# Designing an antibody Fv against an oyster JmjC protein

The target is a JmjC domain-containing protein 8-like sequence, possibly a single domain, from the oyster Saccostrea cucullata. The site is mostly loops, with smaller contributions from helix and strand.

Target sequence: MTLHYKFQDGVDDSIFFLGASSSGVSFHKHADAWNRVIYGQKRWFLFPSTHTPPGGVYPGFTQMEWYDRIYPSLSGEDLPMECVQEAGEILYLPEGTYHGTINLGDTVAIGIQKKEASIETEKLFYK

Starting Fv: VH: QVQLQQSGAELMKPGASVKISCKATGYDEDYQFIEWVKQRPGHGLEWIGEIDLDDGYAHYNEKFKGKATFTADKSSNTAYMQLSSLTSEDSAVYYCARPDDPDNGAIIYWGQGTSVTVSS VL: DIKMTQSPSSMYASLGERVTITCKASQDLFDLVNWFQQKPGKSPKTLIYRAEKLADGVPSRFSGSGSGQDYSLTISSLEYEDMGIYYCLQEFKPPRTFGSGTKLEIK

A model of the two together, with the target as the first chain:
């Protein structure tokens, strides 16, 4: 289970990520974002906005389920772009990039995402 | 609960364009995709493509590139499909549909359909 | 594109009979198959998702099974209201593709 908390810090949203080994976030996309791993490692799977991840969005498998069942069968144009983010490294995600993650070991990260307004979401994060 | 309300039937002439709307009501979470489906008598169901309501990005079945164009108005929770250069082969019932929610992922909600008839 | 071969194309069955409809995919779908029912003049209604999960409000006489490339929809005891056309759909990757449909008629 990946736990995350979102709080506002001016123009952008700050997000705290805490996850155990093999947990992660399923494929999704959003506005421009930065992710910094503080402790642990994070494995990323990326697809451009023009290429829906096979079996990764609808219906939504967990990222580990997708990695175990679907990823080994992928080839050619269906292959994701991949990287392993080390502690101290920062990853930039352009708006619309499909991405999913798997934590390698217990992992702590902080993300900054361009503000996406929702009246109810904003009320939860203002202090 | 989610309901998808489509615009009414259209009688069109060849070469014209038509725009079909699909309005979601009862929306209670951050939902992203609207699917578009074509049904002609004797030809079953065809997936035309989908649009992400959050960023407006559309993904089209290659068969419909140049024929269909998707747009969305996030403020009104309304998706649109425009069909251009109409021919008799475009005469069909067009459905919008969406998944239940991000965790479920399955297409559950269907609009009532919009009949488009192209006649000379 | 992933081809969905659905059979039979049509069938007659009696009330109370067990009915099975099949779809074979051109590749592994990893259970990412939905089943729909369409009654005359109505929009499709989702019955089964992820190969075997029953959608809310769908009678328990409907069930789905299968894996890999081979999937089935079963009606355990046919009722009059089950008449219509049934479709499978793969949701593994775009373009999403439907089976050609099975028309179910009651004797």

All structures and binding effects here are computed, and none is measured. Residues are numbered sequentially along each chain, not by an antibody scheme. Each variant is built on the working design, the best so far, and compared with it.

## 1. Heavy-chain Gly105 to Ala, light-chain Phe30 to Leu

This variant scores far below the starting design. Light-chain Phe30 originally rests against target Arg69 and Ile70, while heavy-chain Gly105 grazes the target loop from Tyr58 to Gly60. The mutant cannot be placed reliably on the target. Leucine may cover the helix less well, or the CDR-H3 loop may need glycine's flexibility.

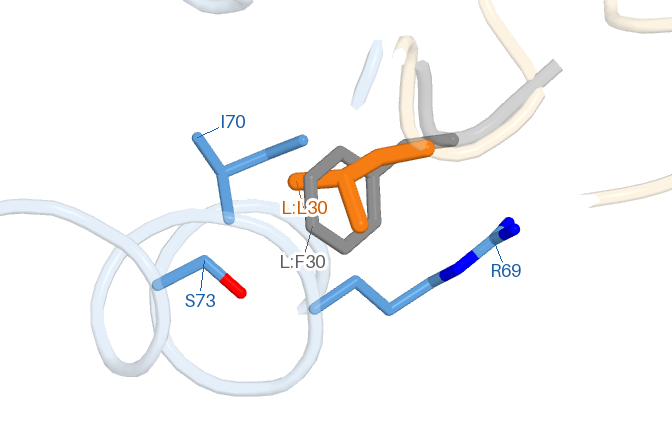
Light-chain Phe30 (gray) to Leu (orange), with target Arg69, Ile70 and Ser73 in blue. These views use one predicted model apiece and draw its polar contacts as dashes; the text counts only contacts that most of the models share.

## 2. Heavy-chain Glu50 to Asp and Tyr57 to His

The pair is predicted to be harmless but no improvement, so it is not kept. Tyr57 lies against target Ser49 and Thr50, whereas histidine only brushes the surface. Position 50 is marginal with either acid.

Nearby, heavy-chain Phe33 gains contact with target Lys29, and heavy-chain His59 hydrogen-bonds to the backbone of target Ser49. These gains may offset both the lost packing and a new, probably repulsive approach of heavy-chain Asp55 to target Glu95.

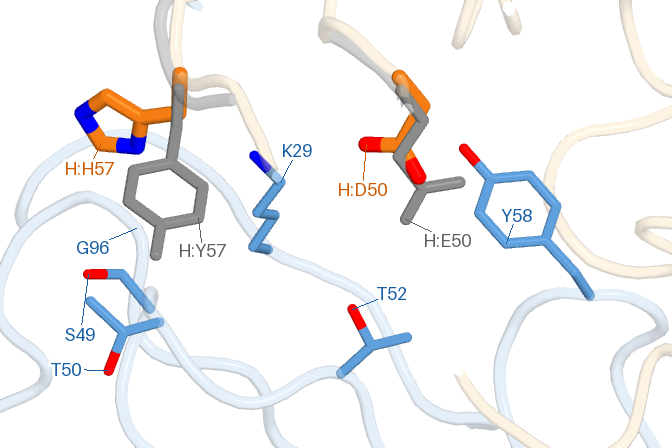
Heavy-chain Tyr57 to His and Glu50 to Asp, with target Lys29, Ser49, Thr50, Thr52 and Tyr58.

## 3. Heavy-chain Asp52 to Glu, light-chain Phe30 to His and Phe92 to Asn

Predicted binding is far weaker, and no dependable complex emerges. In the working design, heavy-chain Asp52 forms a salt bridge with target Lys29. Light-chain Phe92 covers target Pro54, Gly55 and Ile70, sharing Ile70 with light-chain Phe30. Making both phenylalanines polar plausibly spoils this hydrophobic patch, though the longer acid may also contribute.

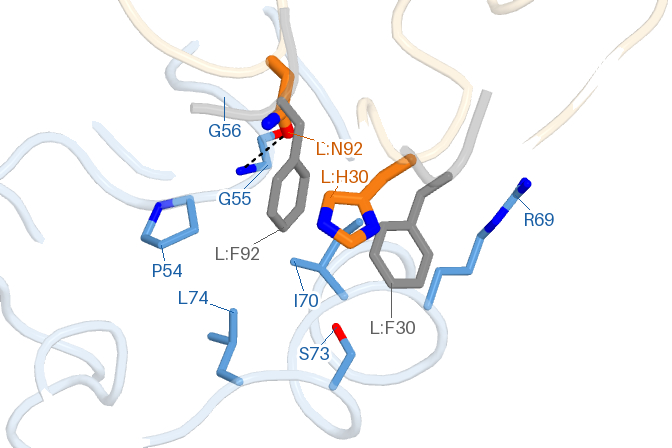
Light-chain Phe92 to Asn and Phe30 to His, with target Pro54, Gly55, Arg69 and Ile70.

## 4. Heavy-chain Gly105 to Arg, light-chain Phe30 to Val and Leu32 to Phe

The combination scores below the working design. Heavy-chain Arg105 reaches target Val57, and light-chain Val30 still meets target Arg69 and Ile70. Light-chain Phe32 keeps leucine's contacts with target Gly55 and Phe61 but trades Pro59 for Ile70.

The Fv also shifts, and light-chain Phe92 and Lys93 lose their packing against target Gly55 and Pro54, respectively. The new contacts seem not to repay this disturbance.

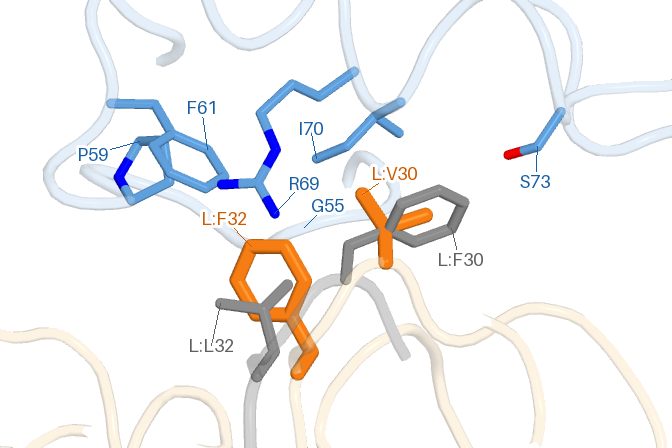
Light-chain Leu32 to Phe and Phe30 to Val, with target Gly55, Pro59, Phe61, Arg69 and Ile70.

## 5. Heavy-chain Pro99 to Thr, light-chain Leu32 to Pro

Together these mutations are predicted to be very harmful. Heavy-chain Pro99 sits against target Tyr58, and light-chain Leu32 against target Gly55, Pro59 and Phe61. The mutant's placement is too uncertain to read new contacts. Proline restricts the backbone and lacks leucine's reach, so a distorted CDR-L1 is one possible cause.

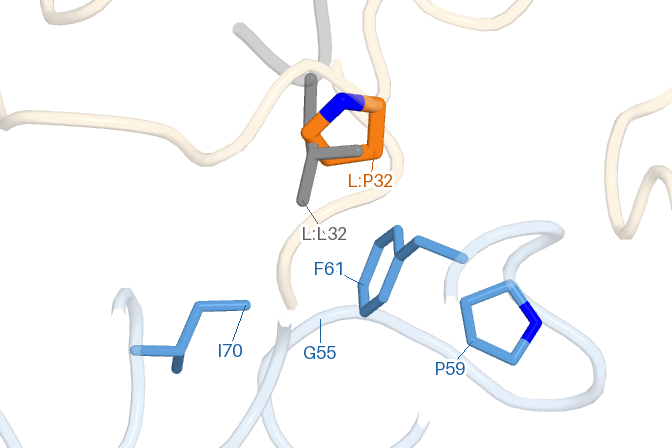
Light-chain Leu32 to Pro, with target Gly55, Pro59, Phe61 and Ile70.

## 6. Heavy-chain Pro102 to Val, light-chain Asp31 to Tyr

Here predicted binding is weaker, with no trustworthy model of the complex. Light-chain Asp31 pairs with target Arg69 in a salt bridge that neutral tyrosine cannot reproduce. That loss is a likely cost, although heavy-chain Pro102, which only skims target Gly60, could matter for loop shape.

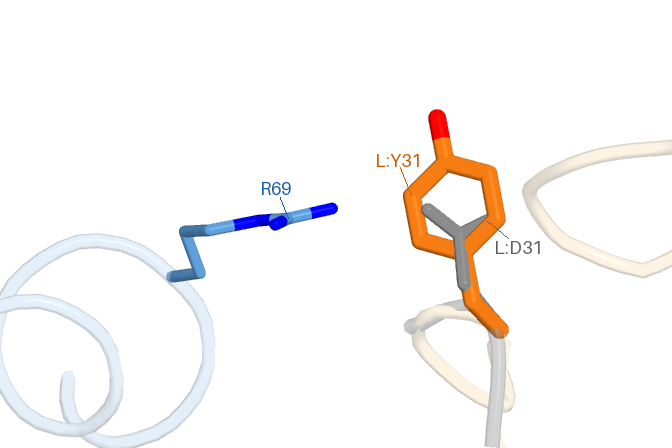
Light-chain Asp31 to Tyr, with target Arg69.

## 7. Heavy-chain Tyr57 to Gln, Pro99 to Ile and Asp103 to Ser

This variant scores above the starting design and becomes the working design, with all three mutations carried forward. Where tyrosine lies against target Ser49 and Thr50, Gln57 contacts target Lys29 and Ser49 and hydrogen-bonds to the Ser49 backbone and target Tyr98. Its flexible amide can both donate and accept, which suits this polar patch. Ile99 gives up proline's contact with target Tyr58, and position 103 has no lasting contact before or after.

Heavy-chain Phe33, Asp55 and His59 pick up the same interactions as in variant 2, which brings no net gain. That points to glutamine's own hydrogen bonds, although no variant isolates them.

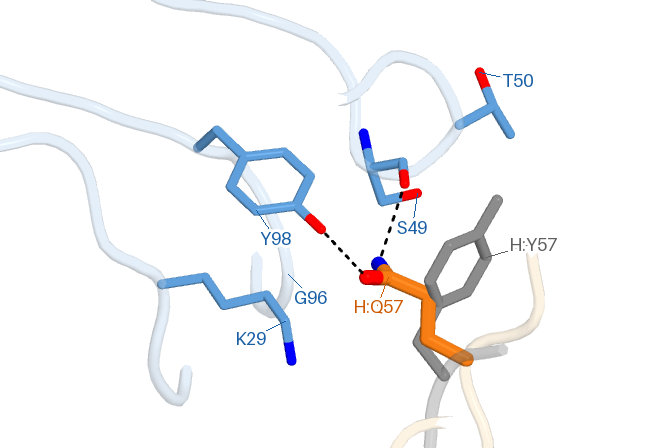
Heavy-chain Tyr57 to Gln, with target Lys29, Ser49, Thr50 and Tyr98.

## 8. Heavy-chain Asp52 to Ile, light-chain Phe92 to Ile

The result scores far below the new working design. Heavy-chain Ile52 touches target Lys29 but cannot pair with its charge. Light-chain Ile92 retains the backbone hydrogen bond to target Gly55 while losing the ring's packing against target Pro54, Gly55 and Ile70.

The Fv moves, bringing heavy-chain Tyr31 to target His30 and Glu95 while heavy-chain Phe33 and His59 lose contacts. Either mutation could account for the drop.

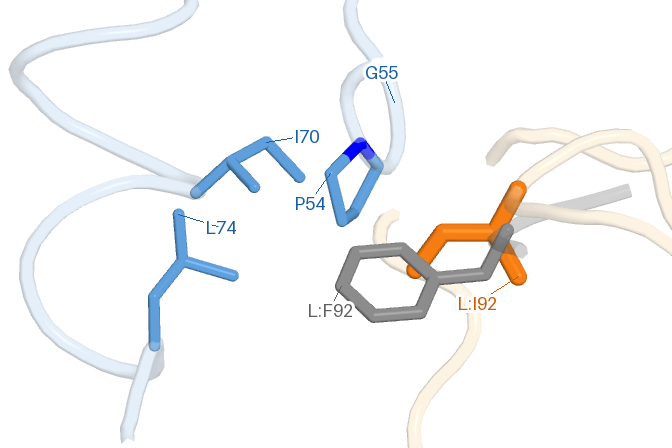
Light-chain Phe92 to Ile, with target Pro54, Gly55, Ile70 and Leu74.

## 9. Heavy-chain Gln57 to Ala, light-chain Phe30 to Tyr

Predicted binding becomes much weaker. Heavy-chain Ala57 loses the hydrogen bonds to target Ser49 and Tyr98 and scarcely reaches target Lys29. Light-chain Tyr30 keeps the contacts with target Arg69 and Ile70 and adds a hydrogen bond to target Ser73. Removing glutamine's amide is the more visible loss, but the tyrosine may carry its own cost.

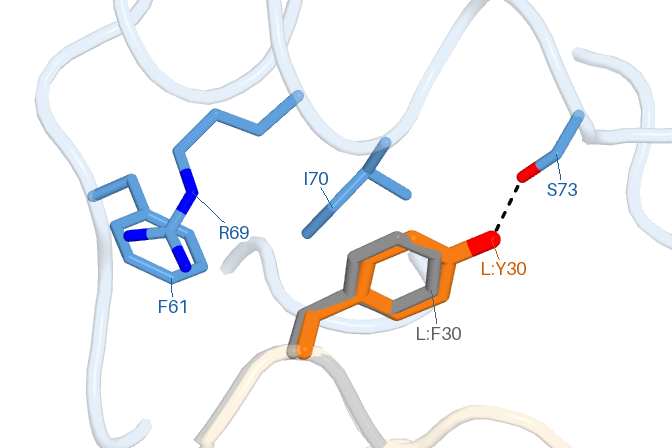
Light-chain Phe30 to Tyr, with target Phe61, Arg69, Ile70 and Ser73.

## 10. Heavy-chain Phe33 to Trp, light-chain Glu91 to Asp

These mutations are predicted to be harmful. Heavy-chain Trp33 leans on target Lys29 as phenylalanine does, so the larger ring finds no new partner. Light-chain position 91 goes from no stable contact to a glancing one with target Tyr58. Light-chain Arg50 also loses a hydrogen bond to the backbone of target Gly60. These small changes do not clearly explain the result.

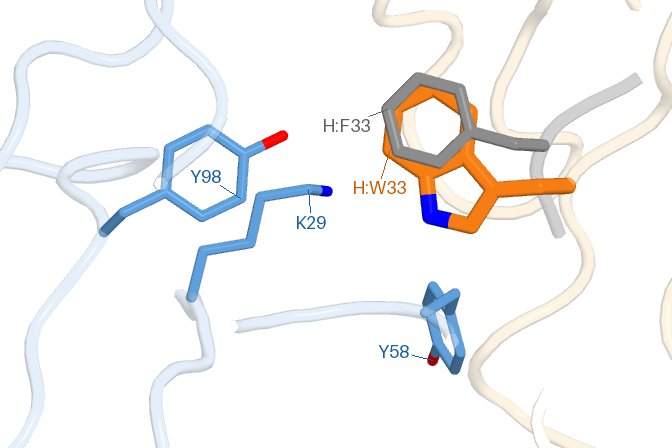
Heavy-chain Phe33 to Trp, with target Lys29, Tyr58 and Tyr98.

## 11. Light-chain Phe30 to Met and Phe92 to Trp

This pair scores far below the working design, and its binding mode is unresolved. Both original rings meet target Ile70, and both replacements remain hydrophobic. The patch therefore seems to require a particular shape, which flexible methionine or bulky tryptophan may fail to supply.

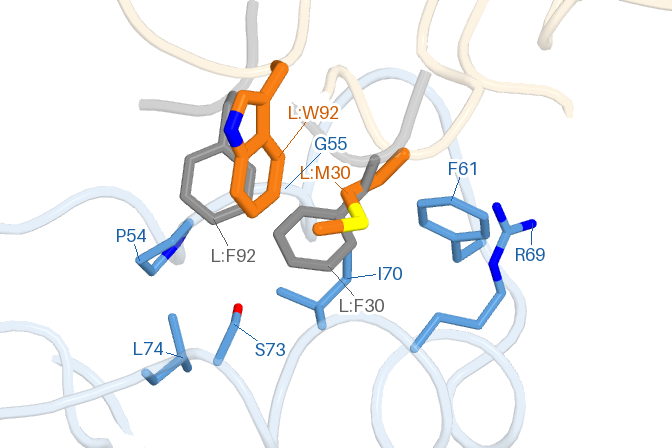
Light-chain Phe92 to Trp and Phe30 to Met, with target Pro54, Gly55, Arg69 and Ile70.

## 12. Light-chain Phe30 to Tyr and Pro94 to Phe

Predicted binding is far weaker with these mutations. Tyr30 again keeps its helix packing and hydrogen-bonds to target Ser73, while Phe94 contacts target Thr52 as proline does. Heavy-chain His59 trades packing against target Tyr98 for Thr52, and light-chain Arg50 loses its bond to target Gly60.

The contacts hardly explain so large a drop. Partly burying a hydroxyl may be costly, or CDR-L3 may need proline's rigidity.

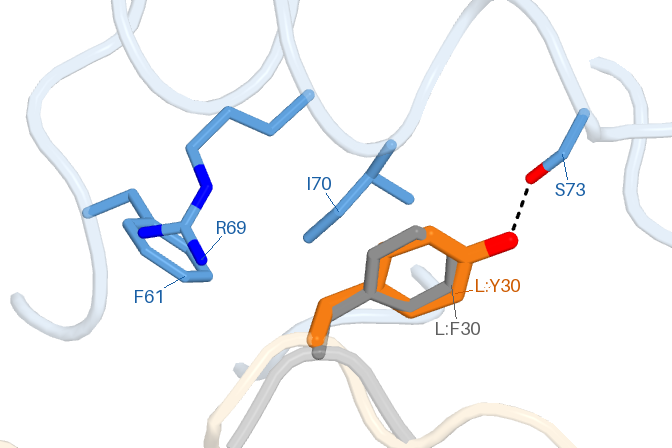
Light-chain Phe30 to Tyr, shown with target Phe61, Arg69, Ile70 and Ser73.

## 13. Heavy-chain Asp101 to Glu, light-chain Arg96 to Tyr

The pair is predicted to be helpful, and both mutations join the working design. Neither original residue consistently touches the target. Heavy-chain Glu101 now just reaches target Tyr58 and Pro59, and light-chain Tyr96 grazes target Thr52.

Heavy-chain Asp55 is no longer close to target Glu95, but heavy-chain Pro102 loses its packing against target Tyr58, and light-chain Arg50 its bond to target Gly60. Less charge repulsion might help, yet variants 9, 10 and 12 share that relief, so the cause remains unclear.

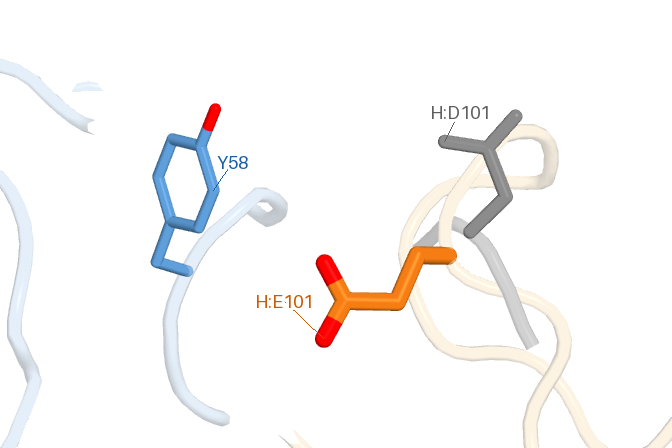
Heavy-chain Asp101 to Glu, with target Tyr58.

## 14. Heavy-chain Asp30 to Glu, Asp55 to Glu and Asn104 to Lys

This variant scores below the working design and is dropped. Glu55 preserves the salt bridge with target Lys29 but brings negative charge near target Glu95, and heavy-chain Gln57 loses its hydrogen bond to target Tyr98. Position 30 still makes no firm contact, while Lys104 gives up a faint one with target Pro59. The disturbance around CDR-H2 is a plausible cause.

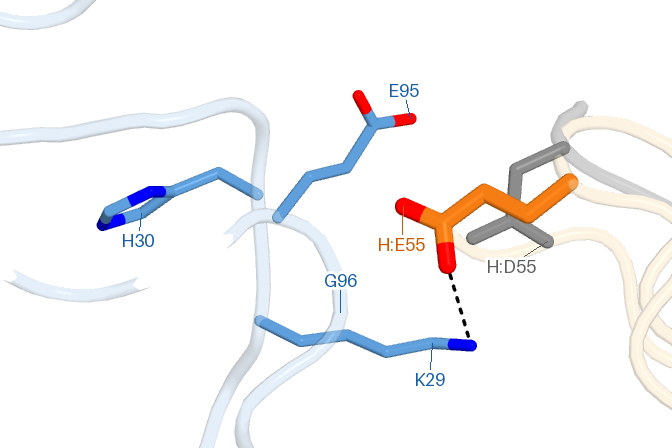
Heavy-chain Asp55 to Glu, with target Lys29, His30, Glu95 and Gly96.

## The final design and what the target wants

Variant 13 is the best overall and scores far above the start. It carries heavy-chain Tyr57 to Gln, Pro99 to Ile, Asp101 to Glu and Asp103 to Ser, plus light-chain Arg96 to Tyr.

Final Fv: VH: QVQLQQSGAELMKPGASVKISCKATGYDEDYQFIEWVKQRPGHGLEWIGEIDLDDGQAHYNEKFKGKATFTADKSSNTAYMQLSSLTSEDSAVYYCARIDEPSNGAIIYWGQGTSVTVSS VL: DIKMTQSPSSMYASLGERVTITCKASQDLFDLVNWFQQKPGKSPKTLIYRAEKLADGVPSRFSGSGSGQDYSLTISSLEYEDMGIYYCLQEFKPPYTFGSGTKLEIK

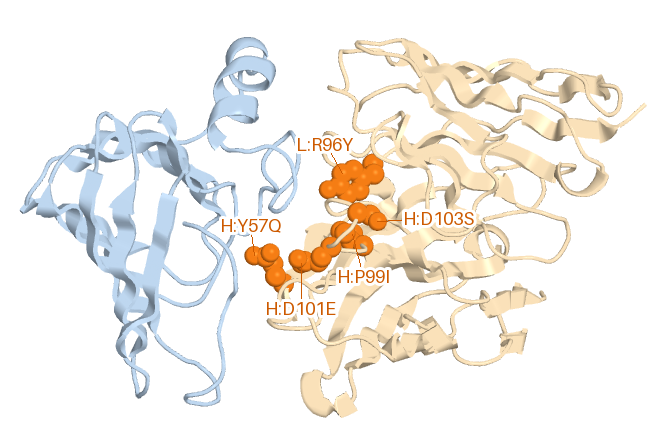
The final complex, with the target pale blue, the binder pale orange and side chains that differ from the start as orange spheres.

On the heavy chain, the predictions favor a largely polar surface. Short acids at 52 and 55 pair with target Lys29, with Phe33 resting against it. Gln57 and His59 supply hydrogen bonds around target Ser49, Thr52 and Tyr98.

On the light chain, they favor closely fitted hydrophobic residues: Phe30, Leu32 and Phe92 over target Pro54, Gly55, Phe61 and Ile70, and Pro94 at target Thr52. Light-chain Asp31 and Lys93 add complementary charges for target Arg69 and Asp78.

They disfavor resizing that hydrophobic cluster or making it polar, removing the salt bridges, and trimming heavy-chain Gln57. Every variant that replaces light-chain Phe30, Leu32 or Phe92 scores lower, while the gains come with changes at heavy-chain 57 and the interface's margins. Since each variant combines mutations, these preferences at single positions remain inferences.